# Designing a minibinder against TsaE

We begin with a 71-residue helical minibinder that lays its first helix across the target, with a little help from its second. The target is TsaE, a tRNA threonylcarbamoyladenosine biosynthesis protein from an unclassified Porphyromonas. The structures and binding effects you will see are all computed, and none is measured.

Here is the target: MKEQTSYRIETIDALPQVVERFIDEVLPYGDIFSFTAPMGTGKTTFIKALAEALGVEDVINSPTFSIINEYRAEPSGELIYHFDCYRLEKLSDALNLGVEDYLESGALCLIEWPEILEEILPADTVRVTIEEEAGTGARLLTVTYYKN

And here is our starting design: DKEERYFRYLFKRYMRKAREKVEEEGGLGEEEFRRKVKDVMREYIRRIRRRHGPDSPAYRLMARFFREEFR

On the binder's first helix, Tyr9 rests on a hydrophobic patch of the target. To one side, binder Tyr6 and Phe7 meet the target's Pro75–Ser76 loop. To the other, binder Arg13, Arg16 and Lys17 form salt bridges with target Asp31. The second helix brings binder His52 to target Ser76.

Each candidate carries substitutions in the binder and is compared with the best design so far, which I call the template.

## 1. Tyr9→Ser and Lys12→Tyr

Binder Tyr9 covers target Ile23, Leu27, Pro28 and Leu54. Binder Lys12 touches target Pro28 and hydrogen-bonds to the backbone of target Asp24.

This variant is predicted to be far less able to bind. It has no reliable placement on the target, so we cannot read its contacts. Serine probably leaves the hydrophobic patch uncovered, though losing the lysine may matter too.

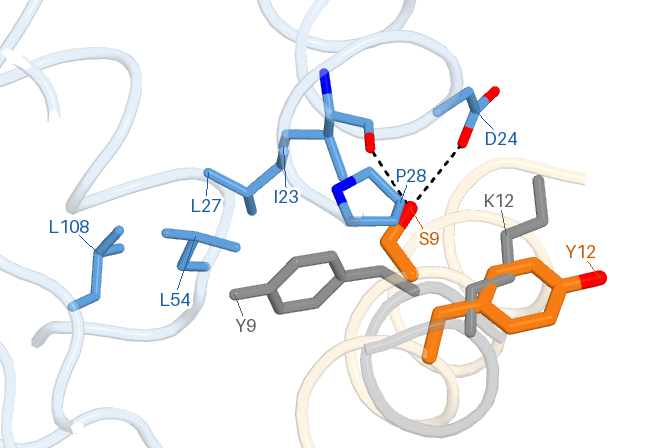
Tyr9→Ser and Lys12→Tyr by target Ile23, Asp24, Leu27, Pro28 and Leu54, with old side chains gray, new ones orange and target residues blue. Only one of the repeated predictions is pictured each time, with dashes for its possible hydrogen bonds; the discussion ignores those that don't recur across predictions.

## 2. Tyr6→Ser and Arg16→Val

Binder Tyr6 lies against target Leu54, Ala73, Pro75 and Ser76, hydrogen-bonding to the last. Binder Arg16 runs along the target's Pro28–Gly30 stretch, bonding to its backbone and pairing with Asp31.

Modelling places the candidate below the template. Ser6 bonds to the backbone of target Leu54, and Val16 rests on target Pro28 and Tyr29. At target Glu78, binder Leu10 gains contact while binder Tyr14 loses a hydrogen bond. The new contacts apparently do not repay the losses in this setting.

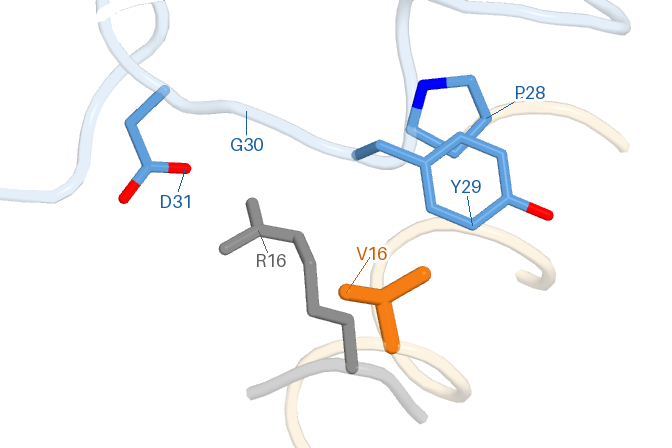
Arg16→Val beside target Pro28, Tyr29, Gly30 and Asp31.

## 3. Tyr9→Asp and Arg51→Asn

We return to Tyr9 on its hydrophobic patch, and also change Arg51, which sits on the second helix near the like charge of target Arg72.

Predicted affinity comes out far behind the template's, and the complex is too uncertain to interpret. Burying a carboxylate among leucines is costly, which plausibly outweighs any relief of charge repulsion.

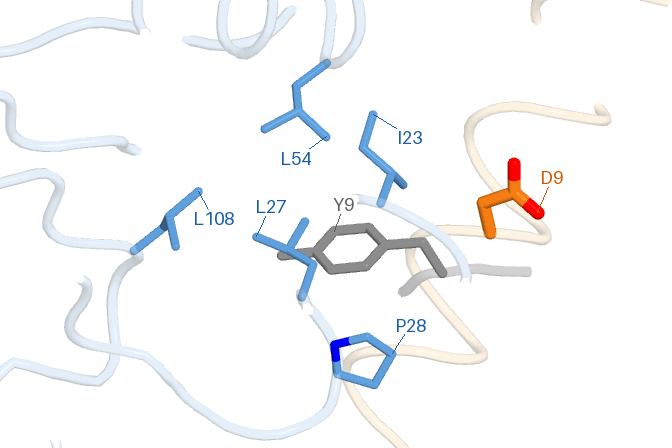
Tyr9→Asp by target Ile23, Leu27, Pro28 and Leu54.

## 4. Arg13→Lys, Arg16→Gln and Lys17→Leu

All three original residues pair with target Asp31. They also hydrogen-bond to the target's backbone, among them reaching Pro28, Gly30 and Gly106.

The calculation gives much weaker binding, with no trustworthy docking. Only position 13 stays positive, and lysine offers fewer hydrogen-bond donors than arginine. Thinning the whole network at once is the likely problem.

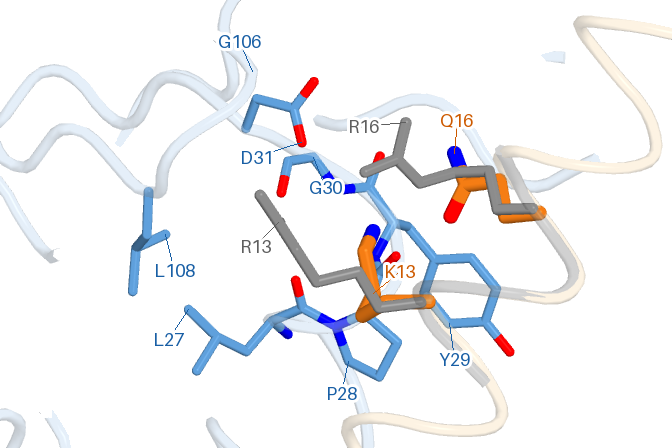
Arg13→Lys and Arg16→Gln, laid onto the template's pose, near target Pro28, Gly30, Asp31 and Gly106.

## 5. Tyr6→Phe, Tyr9→Thr and Arg16→Ser

Here we alter the tyrosine bonded to target Ser76, the tyrosine on the hydrophobic patch, and the arginine beside target Asp31.

Against the template, these substitutions diminish predicted binding, and the binder's position becomes uncertain. We give up a hydroxyl, a ring and a charge together, so any of them could be responsible. The template stays.

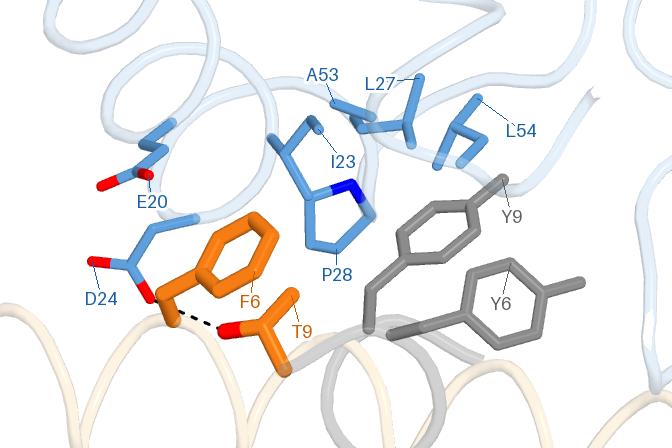
Tyr9→Thr and Tyr6→Phe by target Ile23, Leu27, Pro28 and Leu54.

## 6. Arg16→Lys and Ala58→Val

Arg16 has its salt bridge to target Asp31 and its backbone bonds nearby. Ala58, on the third helix, makes no lasting contact with the target.

This pair is expected to leave the binder much less able to bind, and no dependable complex emerges. Lysine keeps the charge but may miss arginine's hydrogen bonds. Alternatively, the branched valine may disturb the binder's own fold.

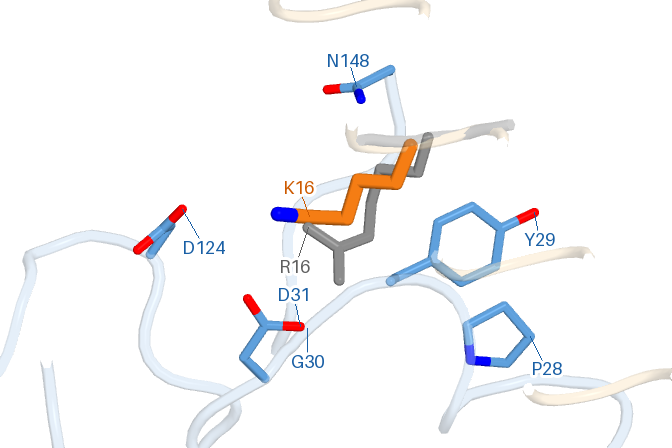
Arg16→Lys near target Pro28, Tyr29, Gly30 and Asp31.

## 7. Tyr9→Lys and Arg51→Glu

Tyr9 again starts among target Ile23, Leu27, Pro28 and Leu54, while Arg51 faces target Arg72.

The prediction puts this candidate far below the template, without settling where it sits. Glutamate could in principle attract Arg72, but lysine brings a charge to the hydrophobic patch, and I suspect that cost dominates.

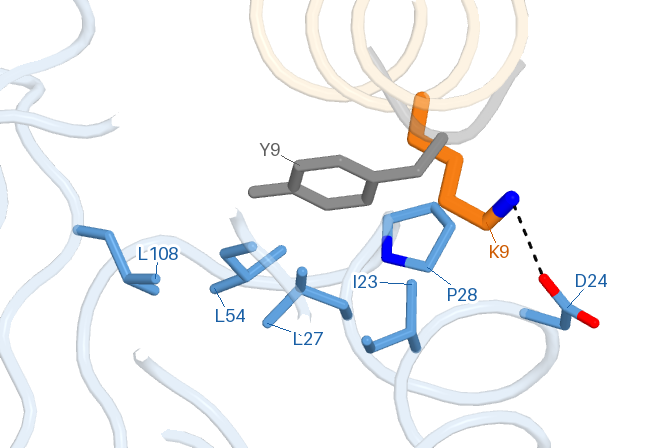
Tyr9→Lys by target Ile23, Leu27, Pro28 and Leu54.

## 8. Tyr9→Trp and Arg51→Leu

Now the ring on the hydrophobic patch grows, and the positive charge near target Arg72 goes.

Computed affinity falls far behind, again with no convincing arrangement of the two proteins. Tryptophan is both aromatic and hydrophobic, so the patch may demand a particular shape as well. We cannot exclude a contribution from Leu51.

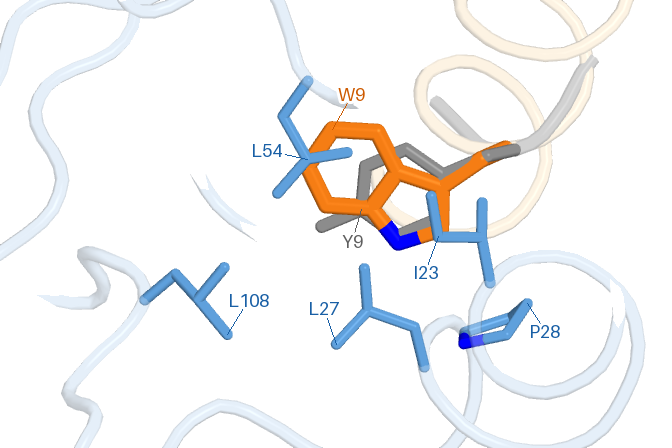
Tyr9→Trp by target Ile23, Leu27, Pro28 and Leu54.

## 9. Glu3→Val, Arg16→Val and Glu20→Arg

Binder Glu3 and Glu20, both on the first helix, have no steady partners. Arg16 holds the target's Pro28–Asp31 loop.

For this trio we compute tighter binding, and it becomes the template. Val3 meets target Pro75, Val16 rests on target Tyr29, and Arg20 hydrogen-bonds to the backbones of target Tyr29 and Tyr146. Binder Arg13 gains contact with target Pro28 but loses its bond to target Gly30.

Val16 also appears in candidate 2, so its company seems to matter. Perhaps Arg20 takes over the job of gripping this loop, one helical turn along.

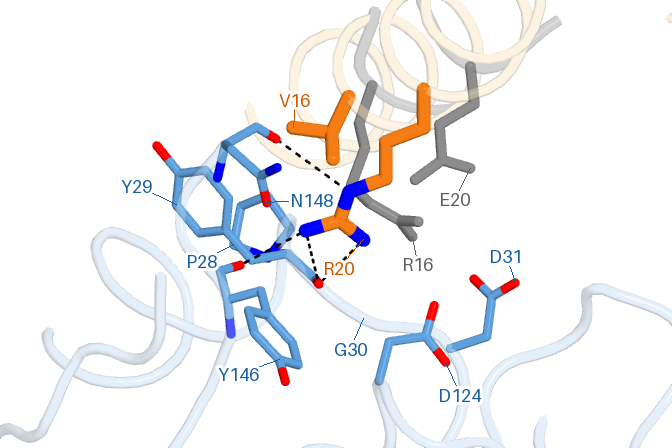
Arg16→Val and Glu20→Arg near target Tyr29, Asp31 and Tyr146.

## 10. Arg5→Ile and Arg51→Lys

Arg5 starts out paired with target Glu20, but has no stable contact in the new template. Arg51 bonds to the backbone of target Gly77, still close to target Arg72.

Together, the substitutions improve predicted binding, and we carry both forward. Ile5 lies against target Ile23, Lys51 forms a salt bridge with target Glu78, and binder Lys12 gains one with target Asp24. Wider hydrophobic coverage and better charge pairing could each contribute.

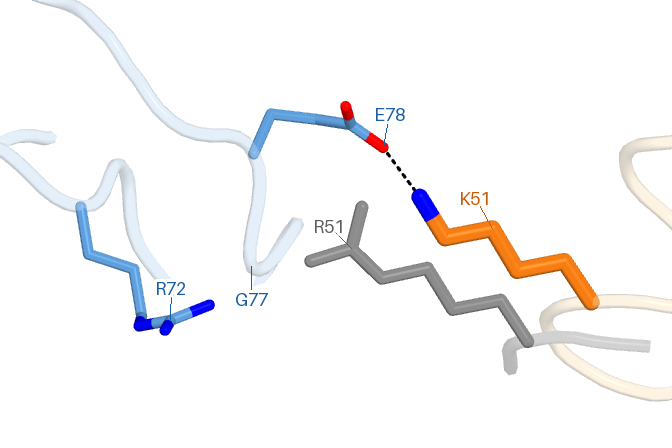
Arg51→Lys beside target Arg72, Gly77 and Glu78.

## 11. Lys2→Gln, Tyr6→Asn and Tyr9→Lys

Lys2 bonds to the backbone of target Glu52. Tyr6 now touches target Leu54, Ala73, Ser76 and Glu78, and Tyr9 remains on its patch.

The variant is predicted to be far less able to bind, and its placement is unreliable. As in candidate 7, lysine on the hydrophobic patch is a natural suspect, although it again has company.

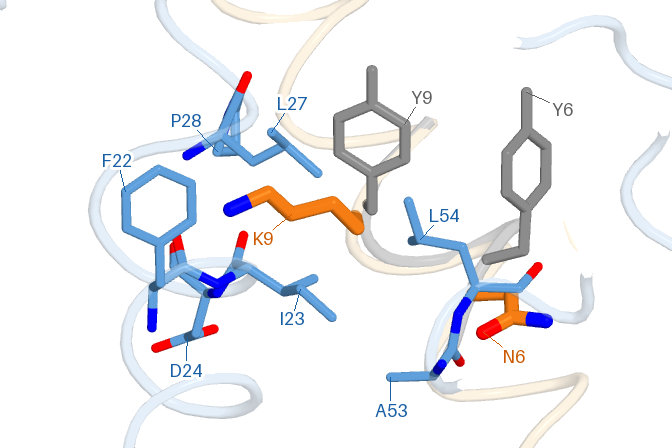
Tyr9→Lys and Tyr6→Asn, laid onto the template's pose, by target Ile23, Leu27, Pro28 and Leu54.

## 12. Tyr6→Leu and Arg13→Ala

Tyr6 spans from target Leu54 to Glu78. Arg13 leans on target Pro28 and pairs with target Asp31.

Modelling ranks this candidate below the template. Leu6 keeps only target Leu54, and Ala13 keeps target Pro28 without the salt bridge. Binder Phe7, Leu10 and Lys17 gain contacts, but Ile5 leaves target Ile23 and Lys51 leaves target Glu78. The lost charge pairs are a plausible explanation.

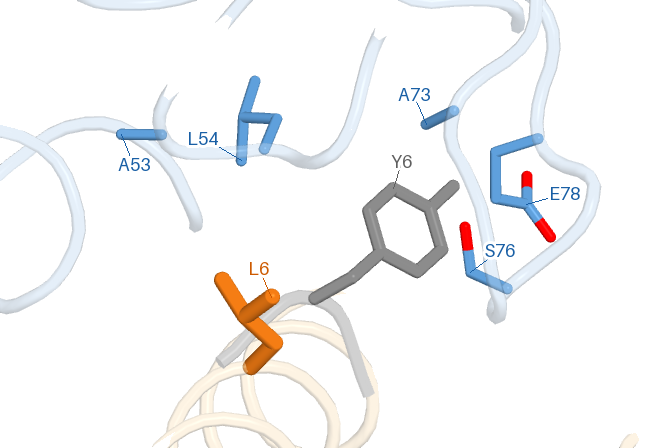
Tyr6→Leu near target Leu54, Ala73, Ser76 and Glu78.

## 13. Tyr6→Ser and Glu23→Arg

We take the same Tyr6, lying between target Leu54 and Glu78, along with binder Glu23, which has no regular partner.

Predicted affinity comes out ahead, giving us a new template. Ser6 bonds to the backbone of target Leu54, while Arg23 only grazes target Asn148. Binder Lys2 now pairs with target Glu52, Ile5 reaches target Glu20, and Phe7 meets target Pro75.

The smaller serine may let this end of the helix settle, and Arg23 may suit an acidic target. Since Ser6 is also in candidate 2, we cannot credit it alone.

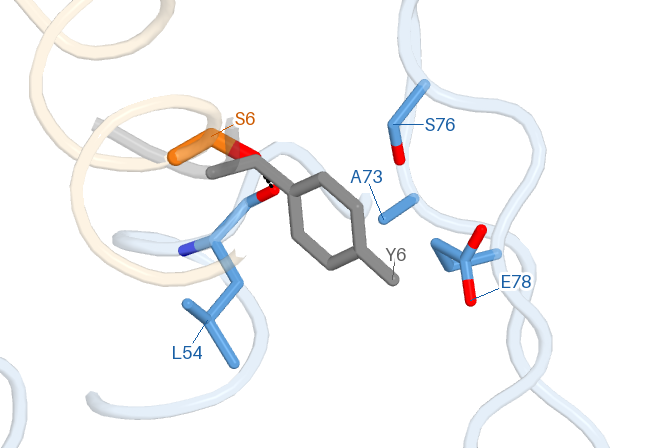
Tyr6→Ser near target Leu54, Ala73, Ser76 and Glu78.

## 14. Lys2→Ala, Val16→Arg and Arg23→Glu

Lys2 pairs with target Glu52, Val16 rests on target Pro28 and Tyr29, and Arg23 brushes target Asn148.

Computed binding is much weaker. Ala2 just skims target Ala53, and Glu23 finds no partner. Arg16 regains its salt bridge with target Asp31, yet binder Arg20 loses its bond to target Tyr29, Lys12 its backbone bond to target Asp24, and Arg13 its contact with target Pro28. Restoring one interaction may have unsettled its neighbours.

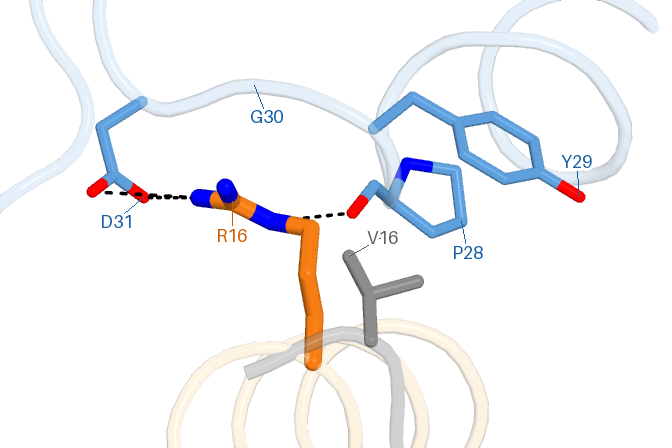
Val16→Arg beside target Pro28, Tyr29, Gly30 and Asp31.

## 15. Ser6→Glu and Val16→Arg

Ser6 bonds to the backbone of target Leu54, and Val16 sits against target Pro28 and Tyr29.

Relative to the template, predicted binding is greatly diminished. Glu6 touches target Leu54 and hydrogen-bonds to target Ser76, while Arg16 keeps only target Tyr29. Binder Arg20 loses its bonds to target Tyr29 and Tyr146. With candidate 14, this suggests that arginines at 16 and 20 compete for the loop, though an acid near target Glu78 may also be costly.

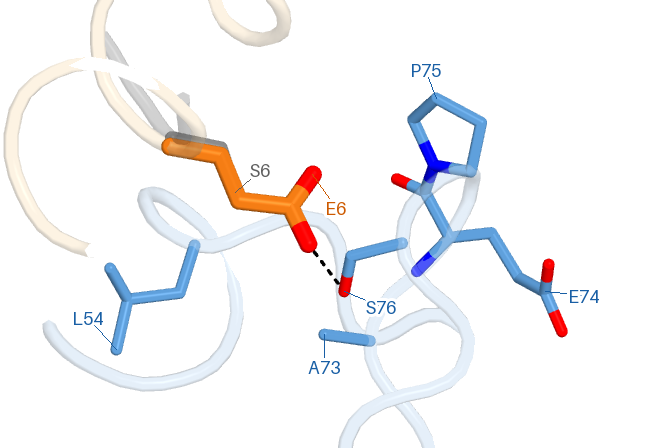
Ser6→Glu near target Leu54, Pro75 and Ser76.

## 16. Phe7→Leu, Tyr9→Leu and Lys17→Val

Phe7 lies on target Pro75 and Ser76, Tyr9 covers the hydrophobic patch, and Lys17 pairs with target Asp31.

We expect this variant to be far less able to bind, and its docking is unresolved. Leucine stays hydrophobic but lacks the flat face that rings offer to prolines. Losing the salt bridge probably adds to the cost.

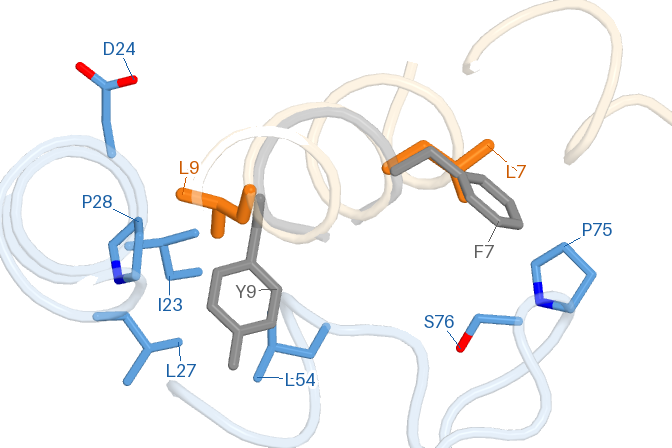
Tyr9→Leu and Phe7→Leu, laid onto the template's pose, by target Leu27, Pro28, Leu54 and Pro75.

## 17. Tyr14→His, Val16→Lys and Arg20→Lys

Tyr14 only skirts target Glu78, and Val16 rests on target Pro28 and Tyr29. Arg20 bonds to the backbones of target Tyr29 and Tyr146 and touches target Asn148.

The prediction places this candidate far below the template. Lys16 retains only target Tyr29, and neither His14 nor Lys20 holds a steady contact. Arginine's broad guanidinium can bridge separate backbone carbonyls, which lysine apparently cannot do here.

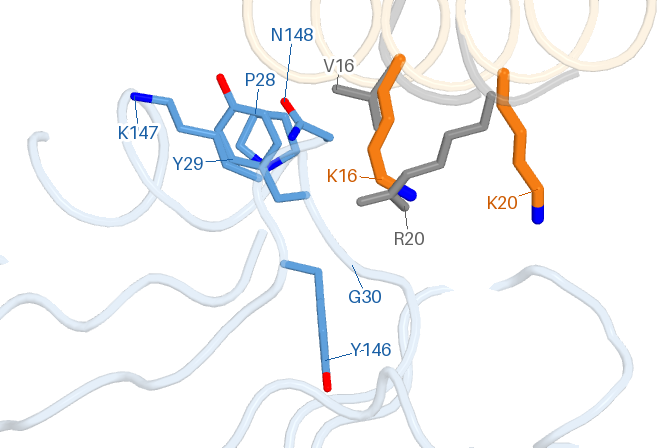
Val16→Lys and Arg20→Lys near target Pro28, Tyr29, Tyr146 and Asn148.

## What this target wants

The best design is candidate 13: DKVEISFRYLFKRYMVKARRKVREEGGLGEEEFRRKVKDVMREYIRRIRRKHGPDSPAYRLMARFFREEFR

It carries Glu3→Val, Arg5→Ile, Tyr6→Ser, Arg16→Val, Glu20→Arg, Glu23→Arg and Arg51→Lys. Its predicted binding is far better than the starting design's, and its interface is modelled with confidence.

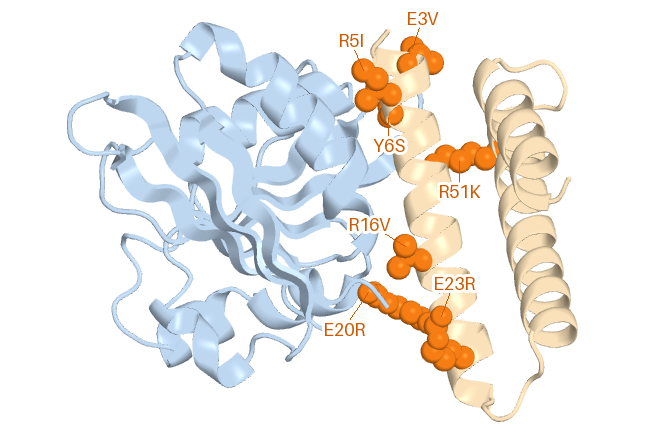
The final complex, with the target pale blue, the binder pale orange and the side chains that differ from the start as orange spheres.

No substitution appears alone, so these lessons are inferences. The predictions favor keeping binder Tyr9 on the patch formed by target Ile23, Leu27, Pro28 and Leu54, with hydrophobic Ile5 alongside. They favor binder Val3 and Phe7 against target Pro75, and accommodate a small, hydrogen-bonding serine at position 6.

They also favor positive side chains facing the target's acids: binder Lys2 at Glu52, Lys12 at Asp24, and Arg13 and Lys17 at Asp31. Compact Val16 goes with Arg20, which bridges the backbones of target Tyr29 and Tyr146. Binder Arg23 and Lys51 are less certain, the former making only a glancing contact and the latter ending up bonded to the backbone of target Ser76.

Finally, the predictions argue against replacing Tyr9 with anything tried here, stripping the charges around target Asp31, swapping Arg20 for lysine, or placing a long, positive side chain at position 16 once Arg20 is present.